Scientist: The target is a pentapeptide repeat-containing protein from Oscillatoriales, possibly a single domain of it, and the binder is a 123-residue nanobody, numbered sequentially along its chain.

Target: MANQKSLDKLQKLIQGTKNQAINDADETTNQKLTNNFAGVNLEYADLSLSDLDDINLSDAILRSAYLLCANLKRTNFSNSDLSHANLSGAIMWFANFSKVNFQGADLRGASFRGANLQGANLEGANLWRSEITNSKLIETNLTNANLTRANLRNSNLTNANFSYAELNDANLNEANLKGTNFSHANLTDVSL

Starting design: QVQLQESGGGLVQAGGSLRLSCAASGQTSSINIMGWFRQAPGKEREFVALIKLSDGNTYYADSVQGRFTISRDNAETTVYLQMNSLKPEDTAVYYCAALDIRLGPYFEDFPYWGQGTQVTVSS

Predicted complex (target, then binder):
């Protein structure tokens, strides 16, 4: 279970960061001083509907956390553990998920527009009706993932692994499929 | 179990305002999130606004941002939707929904729904 003090600290800092950012001239320094939560343990934390825009959560532990409908635009989750987390409906535009663990995560209806998922593990994740347009999924593990009705238009899927994935009615128009593994995937009615 | 009762719907001219309310009753102590969805004729049900009861954090659909405000009673079992600057495209049946986040957190899998209240915006 997440430490309630850690969750309270994060929420207070988010509110303080919004007030502070108006007064700071150095965005890089501001991010380092006010937005850095790298490595924090937020396992099982309830972050639903939270505004985590532009926060650094790299290397964080968010196993089974609740992030339903959270604002995660530009959030850095590189190398973090979000296995079994609930991100249903979350907005993750331009977020960094490189090498993230999303194993078994609930991502239904979530939006990754422009996100970086390079090297991420999405094994068994539920991406039903998700928006994954213009995203990097280079070398991403999507084995057994549910991508039914997902929109992957214009995404880079180079060397991604979709073996055993459900891609019924998915949109792959303009995607880069070089080296992509679709062994045993269900590709019924996929748009190409 | 939880029961939800909406009120406040009706007919209003474009540019006008309405305030919807939703009272929850029953075993409400486990409810984390309440909100509003709407369904126009021939369209899929769409999300409008959500509020987390514990801290008041809100989340709005782009189509209503800046015009609609969701709020809660201090008792945390009643929510309101203040709808300002109404447009004909806001015409729909508005449904209250409630969620215990542990029971089924997919966005359209809210376990408790009201019966709906009609909002009609005339030009």
């Amino acid at each position: 279970m997440a430490n309630q003090k850690s969750l309270d600290k994060l929420q207070k800092l988010i509110q303080g960061t919004k007030n502070q950012a108006i007064n700071d001239a150095d965005e890089t320094t501001n991010q380092k001083l006010t937005n850095n939560f790298a490595g924090v343990n937020l396992e099982y934390a309830d972050l639903s509907l939270s505004d985590l825009d532009d926060i650094n959560l790299s290397d964080a532990i968010l196993r089974s956390a609740y992030l339903l409908c959270a604002n995660l635009k530009r959030t850095n989750f590189s190398n973090s553990d979000l296995s079994h987390a609930n991100l249903s409906g979350a907005i993750m535009w331009f977020a960094n998920f490189s090498k993230v663990n999303f194993q078994g995560a609930d991502l239904r209806g979530a939006s990754f527009r422009g996100a970086n998922l390079q090297g991420a593990n999405l094994e068994g994740a539920n991406l039903w009706r998700s928006e994954i347009t213009n995203s990097k999924l280079i070398e991403t593990n999507l084995t057994n993932a549910n991508l039914t009705r997902a929109n992957l238009r214009n995404s880079n899927l180079t060397n991604a692994n979709f073996s055993y994935a459900e891609l019924n009615d998915a949109n792959l128009n303009e995607a880069n499929l070089k080296g992509t593994n679709f062994s045993h995937a269900n590709l019924t009615d996929v748009s190409l | 179990q939880v029961q939800l009762q909406e009120s406040g719907g009706g007919l209003v001219q474009a540019g006008g305002s309405l305030r919807l309310s939703c009272a929850a009753s029953g075993q409400t102590s486990s409810i984390n999130i309440m909100g509003w969805f709407r369904q126009a004729p021939g369209k899929e049900r769409e999300f409008v606004a959500l509020i987390k009861l514990s801290d008041g954090n809100t989340y709005y659909a782009d189509s209503v941002q800046g015009r609609f405000t969701i709020s809660r009673d201090n008792a945390e079992t009643t929510v309101y939707l203040q709808m300002n600057s109404l447009k004909p495209e806001d015409t729909a049946v508005y449904y209250c929904a409630a969620l215990d986040i542990r029971l089924g957190p997919y966005f359209e899998d809210f376990p408790y729904w009201g019966q709906g209240t009609q909002v009609t915006v005339s030009s």

How does the nanobody sit?

Colleague: The structures and binding effects here all come from computation rather than experiment. The nanobody rests on the target's loops. Its I33 in CDR1, with N57 and Y59 in CDR2, gathers around target L49. Y59 also touches target C69 and I91 and hydrogen-bonds to the G89 backbone. Binder K52 forms a salt bridge with target D46 and a hydrogen bond to the S48 backbone.

In CDR3, I101 meets target Y66, and Y106 lies against target R108 and W128. Binder F107 touches target C69, with a backbone hydrogen bond to S88.

Scientist: Each edit is made on the current lead, which for now is the starting design. What does Y59->E in CDR2 do?

Colleague: It ranks far lower. The tyrosine covers target L49, C69 and I91 and bonds to the G89 backbone, whereas the glutamate variant cannot be placed reliably. A negative charge probably suits this largely nonpolar patch poorly, but there are no dependable new contacts to confirm that.

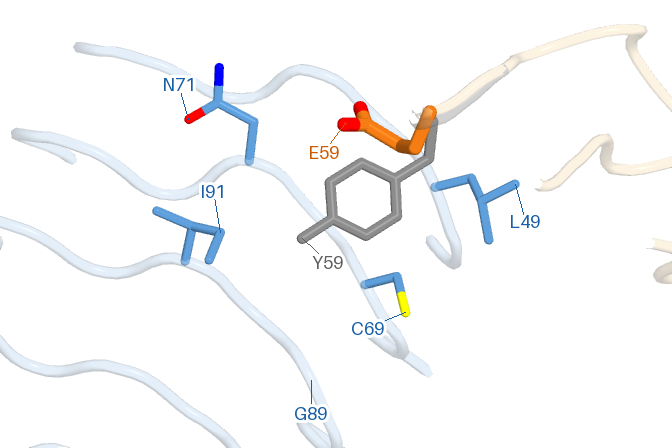
Y59->E, laid onto the earlier design's pose near target L49, C69, G89 and I91, with the old side chain gray, the new one orange and target residues blue. These views use one predicted model apiece and draw its polar contacts as dashes; some don't hold up in repeat predictions, and the text doesn't count them.

Scientist: What about I101->L in CDR3?

Colleague: That is predicted to bind more weakly. Both side chains touch target Y66, and the leucine variant even adds a backbone hydrogen bond to it, so the contacts don't explain the loss. Moving the side chain's branch point away from the backbone may suit the loop less well.

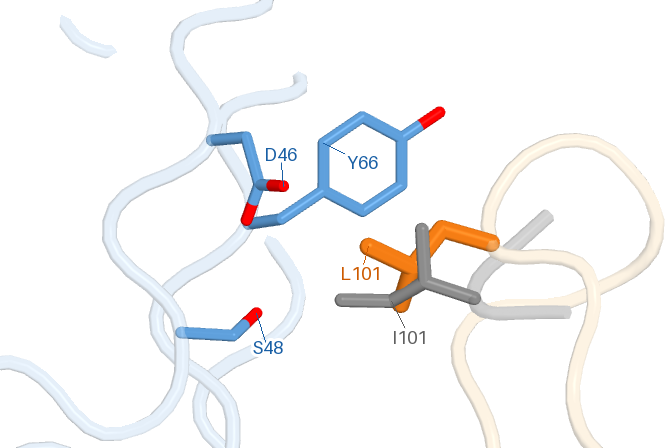
I101->L beside target D46, S48 and Y66.

Scientist: And P105->G, in the same loop?

Colleague: It is superior by the score and becomes the current lead. Proline only grazes target L68, N86, S88 and D106. Glycine makes a backbone hydrogen bond to N86, and binder I101 gains contact with target D46. Removing the proline ring frees both a backbone NH and the chain's rotation, which may let the loop settle against the target.

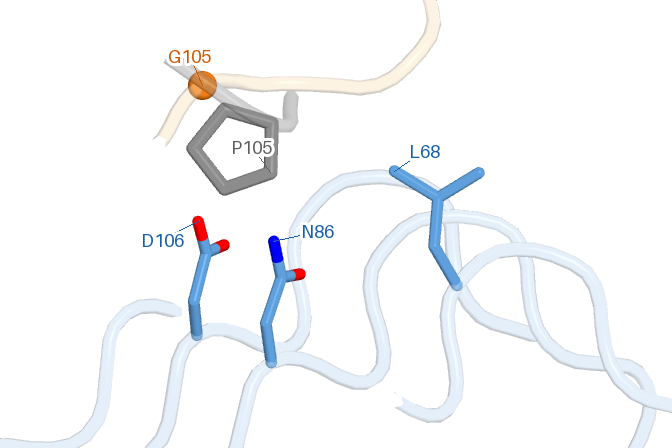
P105->G near target L68, N86 and D106.

Scientist: How does Y59->K fare?

Colleague: It ranks about level, so the lead keeps tyrosine. Lysine still touches target L49 and C69 but gives up I91 and the bond to G89, while binder L50 gains contact with L49. Its long hydrocarbon stem may stand in for part of the ring.

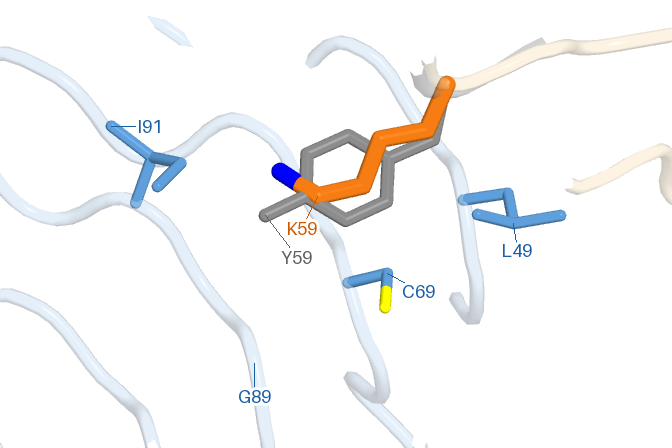
Y59->K with target L49, C69, G89 and I91.

Scientist: What happens with N57->V in CDR2?

Colleague: The edit is predicted to destabilize the complex. In the current lead, asparagine both touches target L49 and hydrogen-bonds to its backbone. Valine keeps the touch, but its side chain cannot form that bond. Binder L50 again reaches L49, apparently without making up for it.

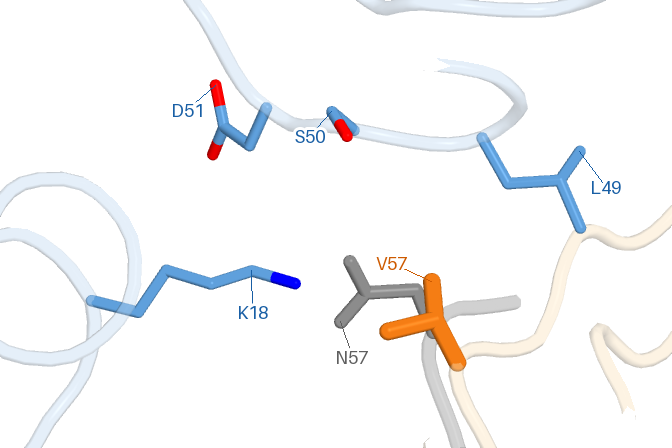
N57->V near target K18, L49, S50 and D51.

Scientist: And I33->V in CDR1?

Colleague: It is inferior by the score. Valine still meets target L49, though with one carbon fewer it may fit less snugly. Elsewhere, binder N32 gains a hydrogen bond to target D46, and binder E108 loses a salt bridge with target R129, so the cause may not be purely local.

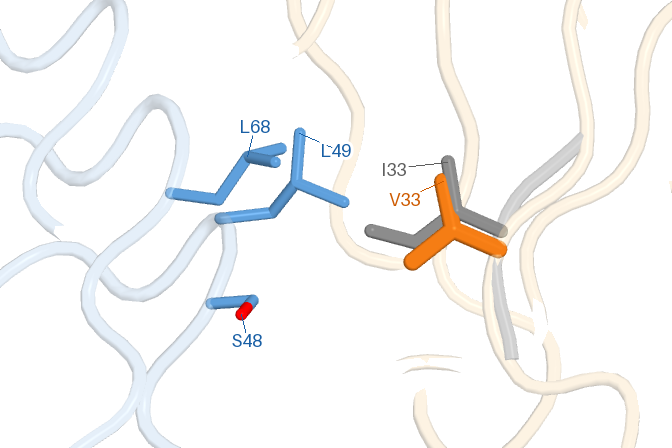
I33->V beside target S48, L49 and L68.

Scientist: What does I101->V give?

Colleague: Tighter predicted binding, and it joins G105 in the current lead. Isoleucine touches target D46 and Y66, while valine touches only Y66. Binder Y106 gains target G109, and binder D109 forms a salt bridge with target R108. Meanwhile, binder F107 loses target G89, and the bridge from binder E108 to target R129 goes. Valine branches next to the backbone as isoleucine does and leucine doesn't, so it may preserve the loop's shape with less bulk.

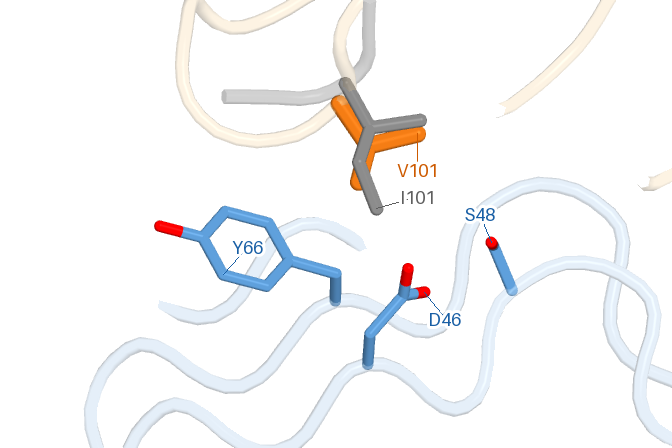
I101->V with target D46, S48 and Y66.

Scientist: How about G105->Y?

Colleague: That ranks lower. In this lead, glycine's backbone bonds to target S88, whereas tyrosine merely skims L68, N86 and S88. Binder F107 gains target L68 and G89, but Y106 loses target G109, and the bridge from binder D109 to target R108 breaks. The ring seems to disturb the loop without finding a pocket.

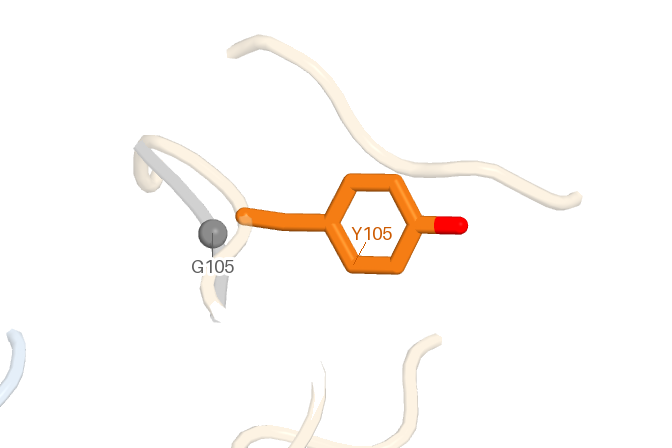
G105->Y, with no target residue close enough to be drawn.

Scientist: What comes of I51->M in CDR2?

Colleague: It is predicted to bind much more weakly. Either residue has only marginal contact with target L49. The variant even regains contacts from binder F107 to target G89 and from binder E108 to target R129, so the interface offers no explanation. This position usually faces into a nanobody's core, and methionine may alter the support under CDR2.

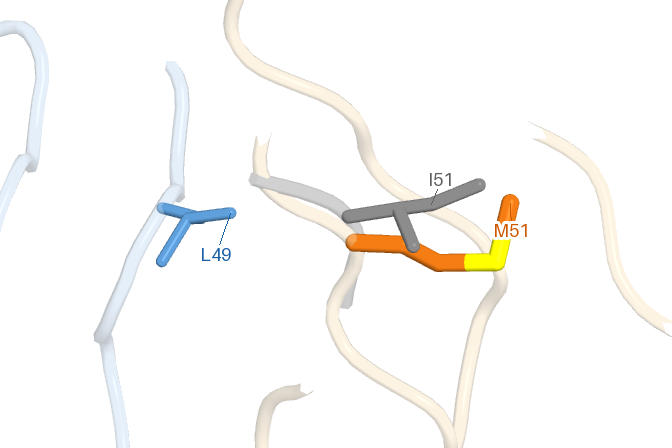
I51->M near target L49.

Scientist: And Y106->L in CDR3?

Colleague: By the score, it is far inferior. Tyrosine spreads across target S88, R108, G109 and W128, while leucine keeps only a faint touch on S88. Binder G105 also loses its backbone bond to S88. A flat aromatic ring can lie against arginine and tryptophan, and leucine probably lacks the reach and shape to do so.

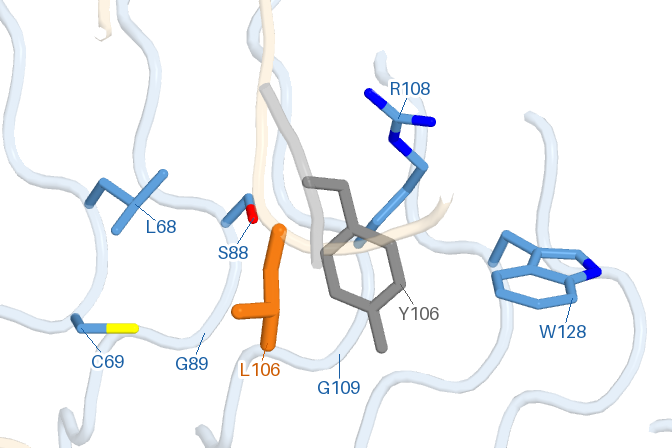
Y106->L among target S88, R108, G109 and W128.

Scientist: Where does Y59->T land?

Colleague: It ranks below the current lead. Threonine retains target L49 and C69 but loses I91 and the G89 bond. Binder N57 gains a hydrogen bond to target K18, while Y106 loses target S88. Lysine keeps the same partners at position 59 without a penalty, so threonine's shortness may be what matters.

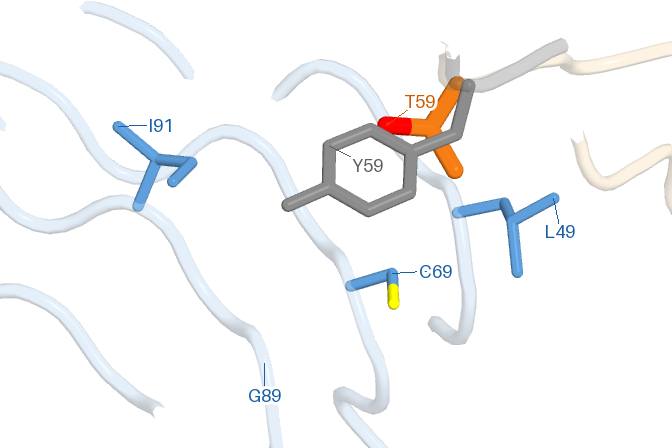
Y59->T with target L49, C69, G89 and I91.

Scientist: What is the effect of R102->L in CDR3?

Colleague: It is predicted to destabilize the complex greatly. Arginine lies against target Y66, and leucine finds no lasting partner. Binder F107 gains target S88 and G89, and binder E108 bridges to target R129, but the links from Y106 to target G109 and from D109 to target R108 vanish. Arginine's length and flat, charged tip plausibly suit the tyrosine ring.

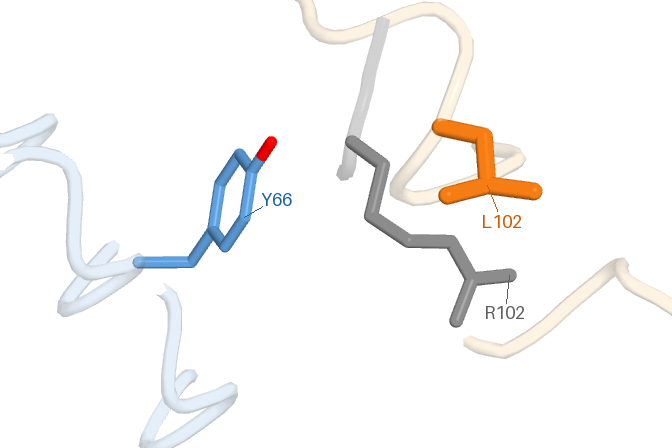
R102->L beside target Y66.

Scientist: And L50->V in CDR2?

Colleague: That ranks much lower. Leucine touches target C69, whereas the shorter valine touches L49 instead. Binder Y106 and D109 again lose target G109 and R108, respectively, which suggests that a change here is felt in CDR3.

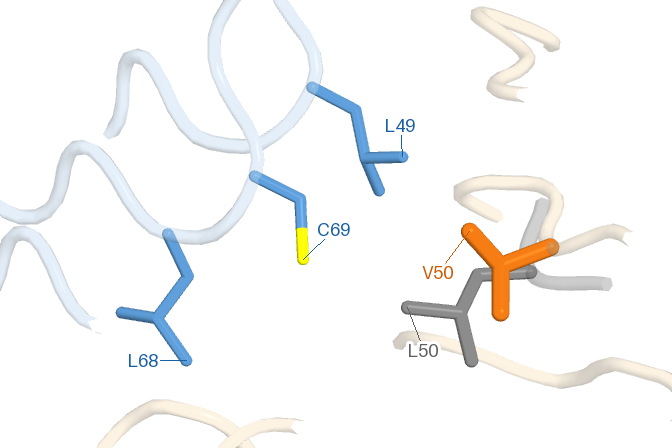
L50->V near target L49, L68 and C69.

Scientist: What about L50->Y?

Colleague: Predicted binding is far weaker here too. Tyrosine keeps target C69, and binder F107 gains contact with L68 and S88, plus a backbone bond to S88. However, Y106 loses target S88 and G109, and D109 loses its salt bridge. With both a smaller and a larger residue faring badly, the space seems fitted to leucine.

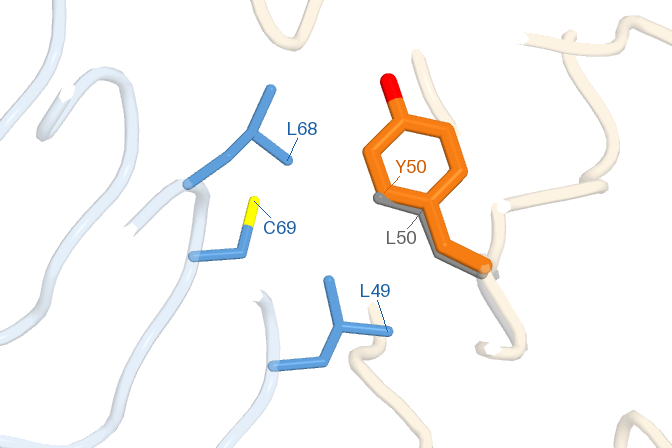
L50->Y near target L49, L68 and C69.

Scientist: How does Y59->W do?

Colleague: It is much inferior by the score. Tryptophan keeps target L49, C69 and I91 and adds N71, but loses the G89 bond. Binder F107 gains target S88 and G89, and E108 bridges to target R129, while Y106 loses target S88 and G109 and D109 loses its bridge. Lysine does without the G89 bond, so the likelier problem is a bulky ring displacing its neighbours.

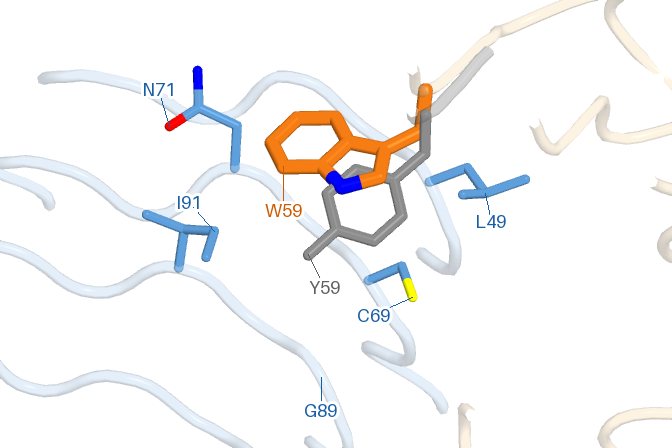
Y59->W with target L49, C69, N71, G89 and I91.

Scientist: And G105->S?

Colleague: It ranks lower. The backbone bond moves from target S88 to N86, and binder F107 takes up contact and a backbone bond with S88. Binder Y106 loses target G109, and D109 loses its bridge. Glycine outranks proline, tyrosine and serine, so the loop may need its flexibility or its lack of a side chain.

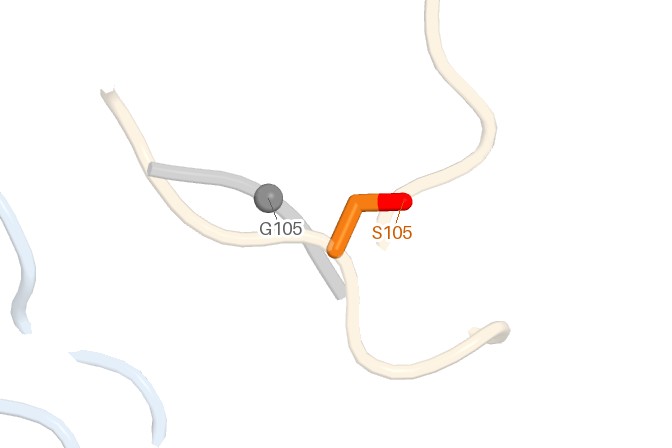
G105->S, with no target residue near enough to appear.

Scientist: What does L99->K in CDR3 do?

Colleague: It is predicted to bind far more tightly and becomes the current lead. Leucine only brushes target L68, and lysine has no persistent target contact, so the effect is probably indirect. Binder N57 gains a hydrogen bond to target K18, and R102 and F107 gain backbone bonds to target Y66 and S88, respectively. Lysine may help CDR3 take a better-fitting shape.

Binder G105 loses its bond to target S88, Y106 loses target G109, and D109 loses its bridge to target R108. Those last two losses also accompany several lower-ranked edits, but evidently neither contact is essential.

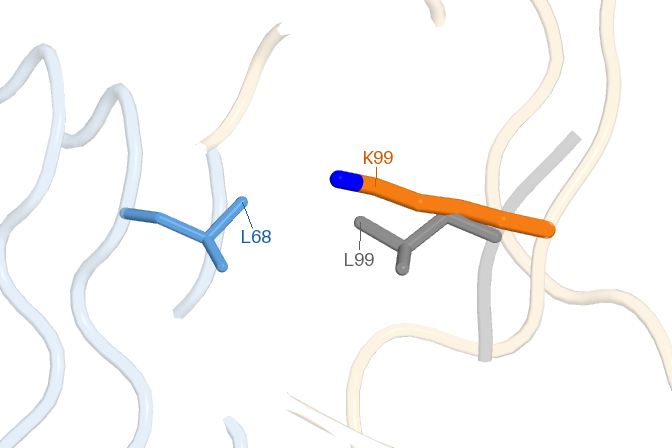
L99->K near target L68.

Scientist: And F107->Y, also in CDR3?

Colleague: The score is essentially unchanged, so phenylalanine stays. Both rings touch target L68, C69, S88 and G89, and both residues keep the backbone bond to S88. The added hydroxyl appears tolerated but finds no new partner.

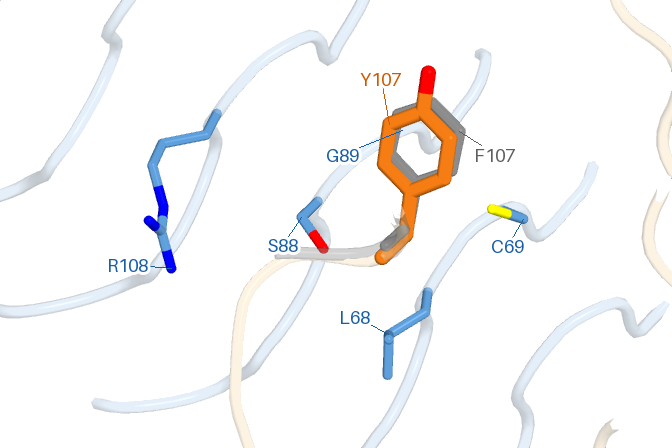
F107->Y among target L68, C69, S88, G89 and R108.

Scientist: Which design comes out best overall?

Colleague: The one carrying P105->G, I101->V and L99->K. It ranks far above the start, and its interface is predicted with confidence.

Final design: QVQLQESGGGLVQAGGSLRLSCAASGQTSSINIMGWFRQAPGKEREFVALIKLSDGNTYYADSVQGRFTISRDNAETTVYLQMNSLKPEDTAVYYCAAKDVRLGGYFEDFPYWGQGTQVTVSS

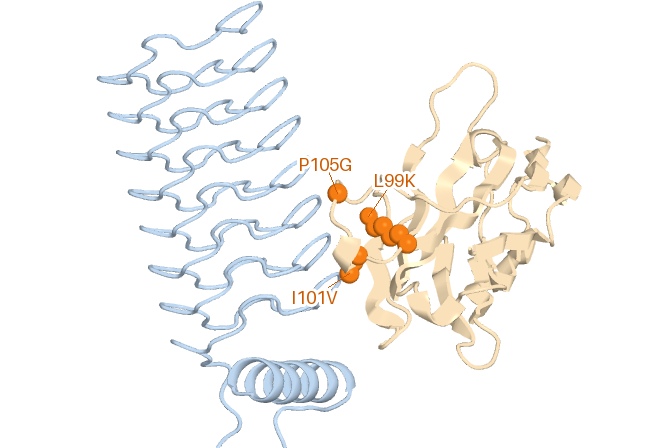
The whole final complex, with the target pale blue, the binder pale orange and the side chains that differ from the start as orange spheres.

Scientist: So what does this target want from a binder?

Colleague: The predictions favor close-fitting cover around target L49 and C69, with binder isoleucine at 33, leucine at 50 and tyrosine at 59, where lysine is also tolerated. Polar residues complete that patch: binder N57 bonds to target K18 and the L49 backbone, and binder K52, never varied, pairs with target D46 and S48.

In CDR3, they favor arginine at 102 against target Y66, tyrosine at 106 against target R108 and W128, and either phenylalanine or tyrosine at 107 over target L68, C69, S88 and G89. The loop does best with lysine at 99, glycine at 105 bonding to target N86, and a compact valine at 101, which ends up against target L68.

They disfavor glutamate, threonine or tryptophan at 59, resizing L50, valine at 33 or 57, methionine at 51, leucine at 101, 102 or 106, and every side chain tried at 105. Extra contacts alone do not guarantee a higher rank, and residues that hardly meet the target can change predicted binding greatly.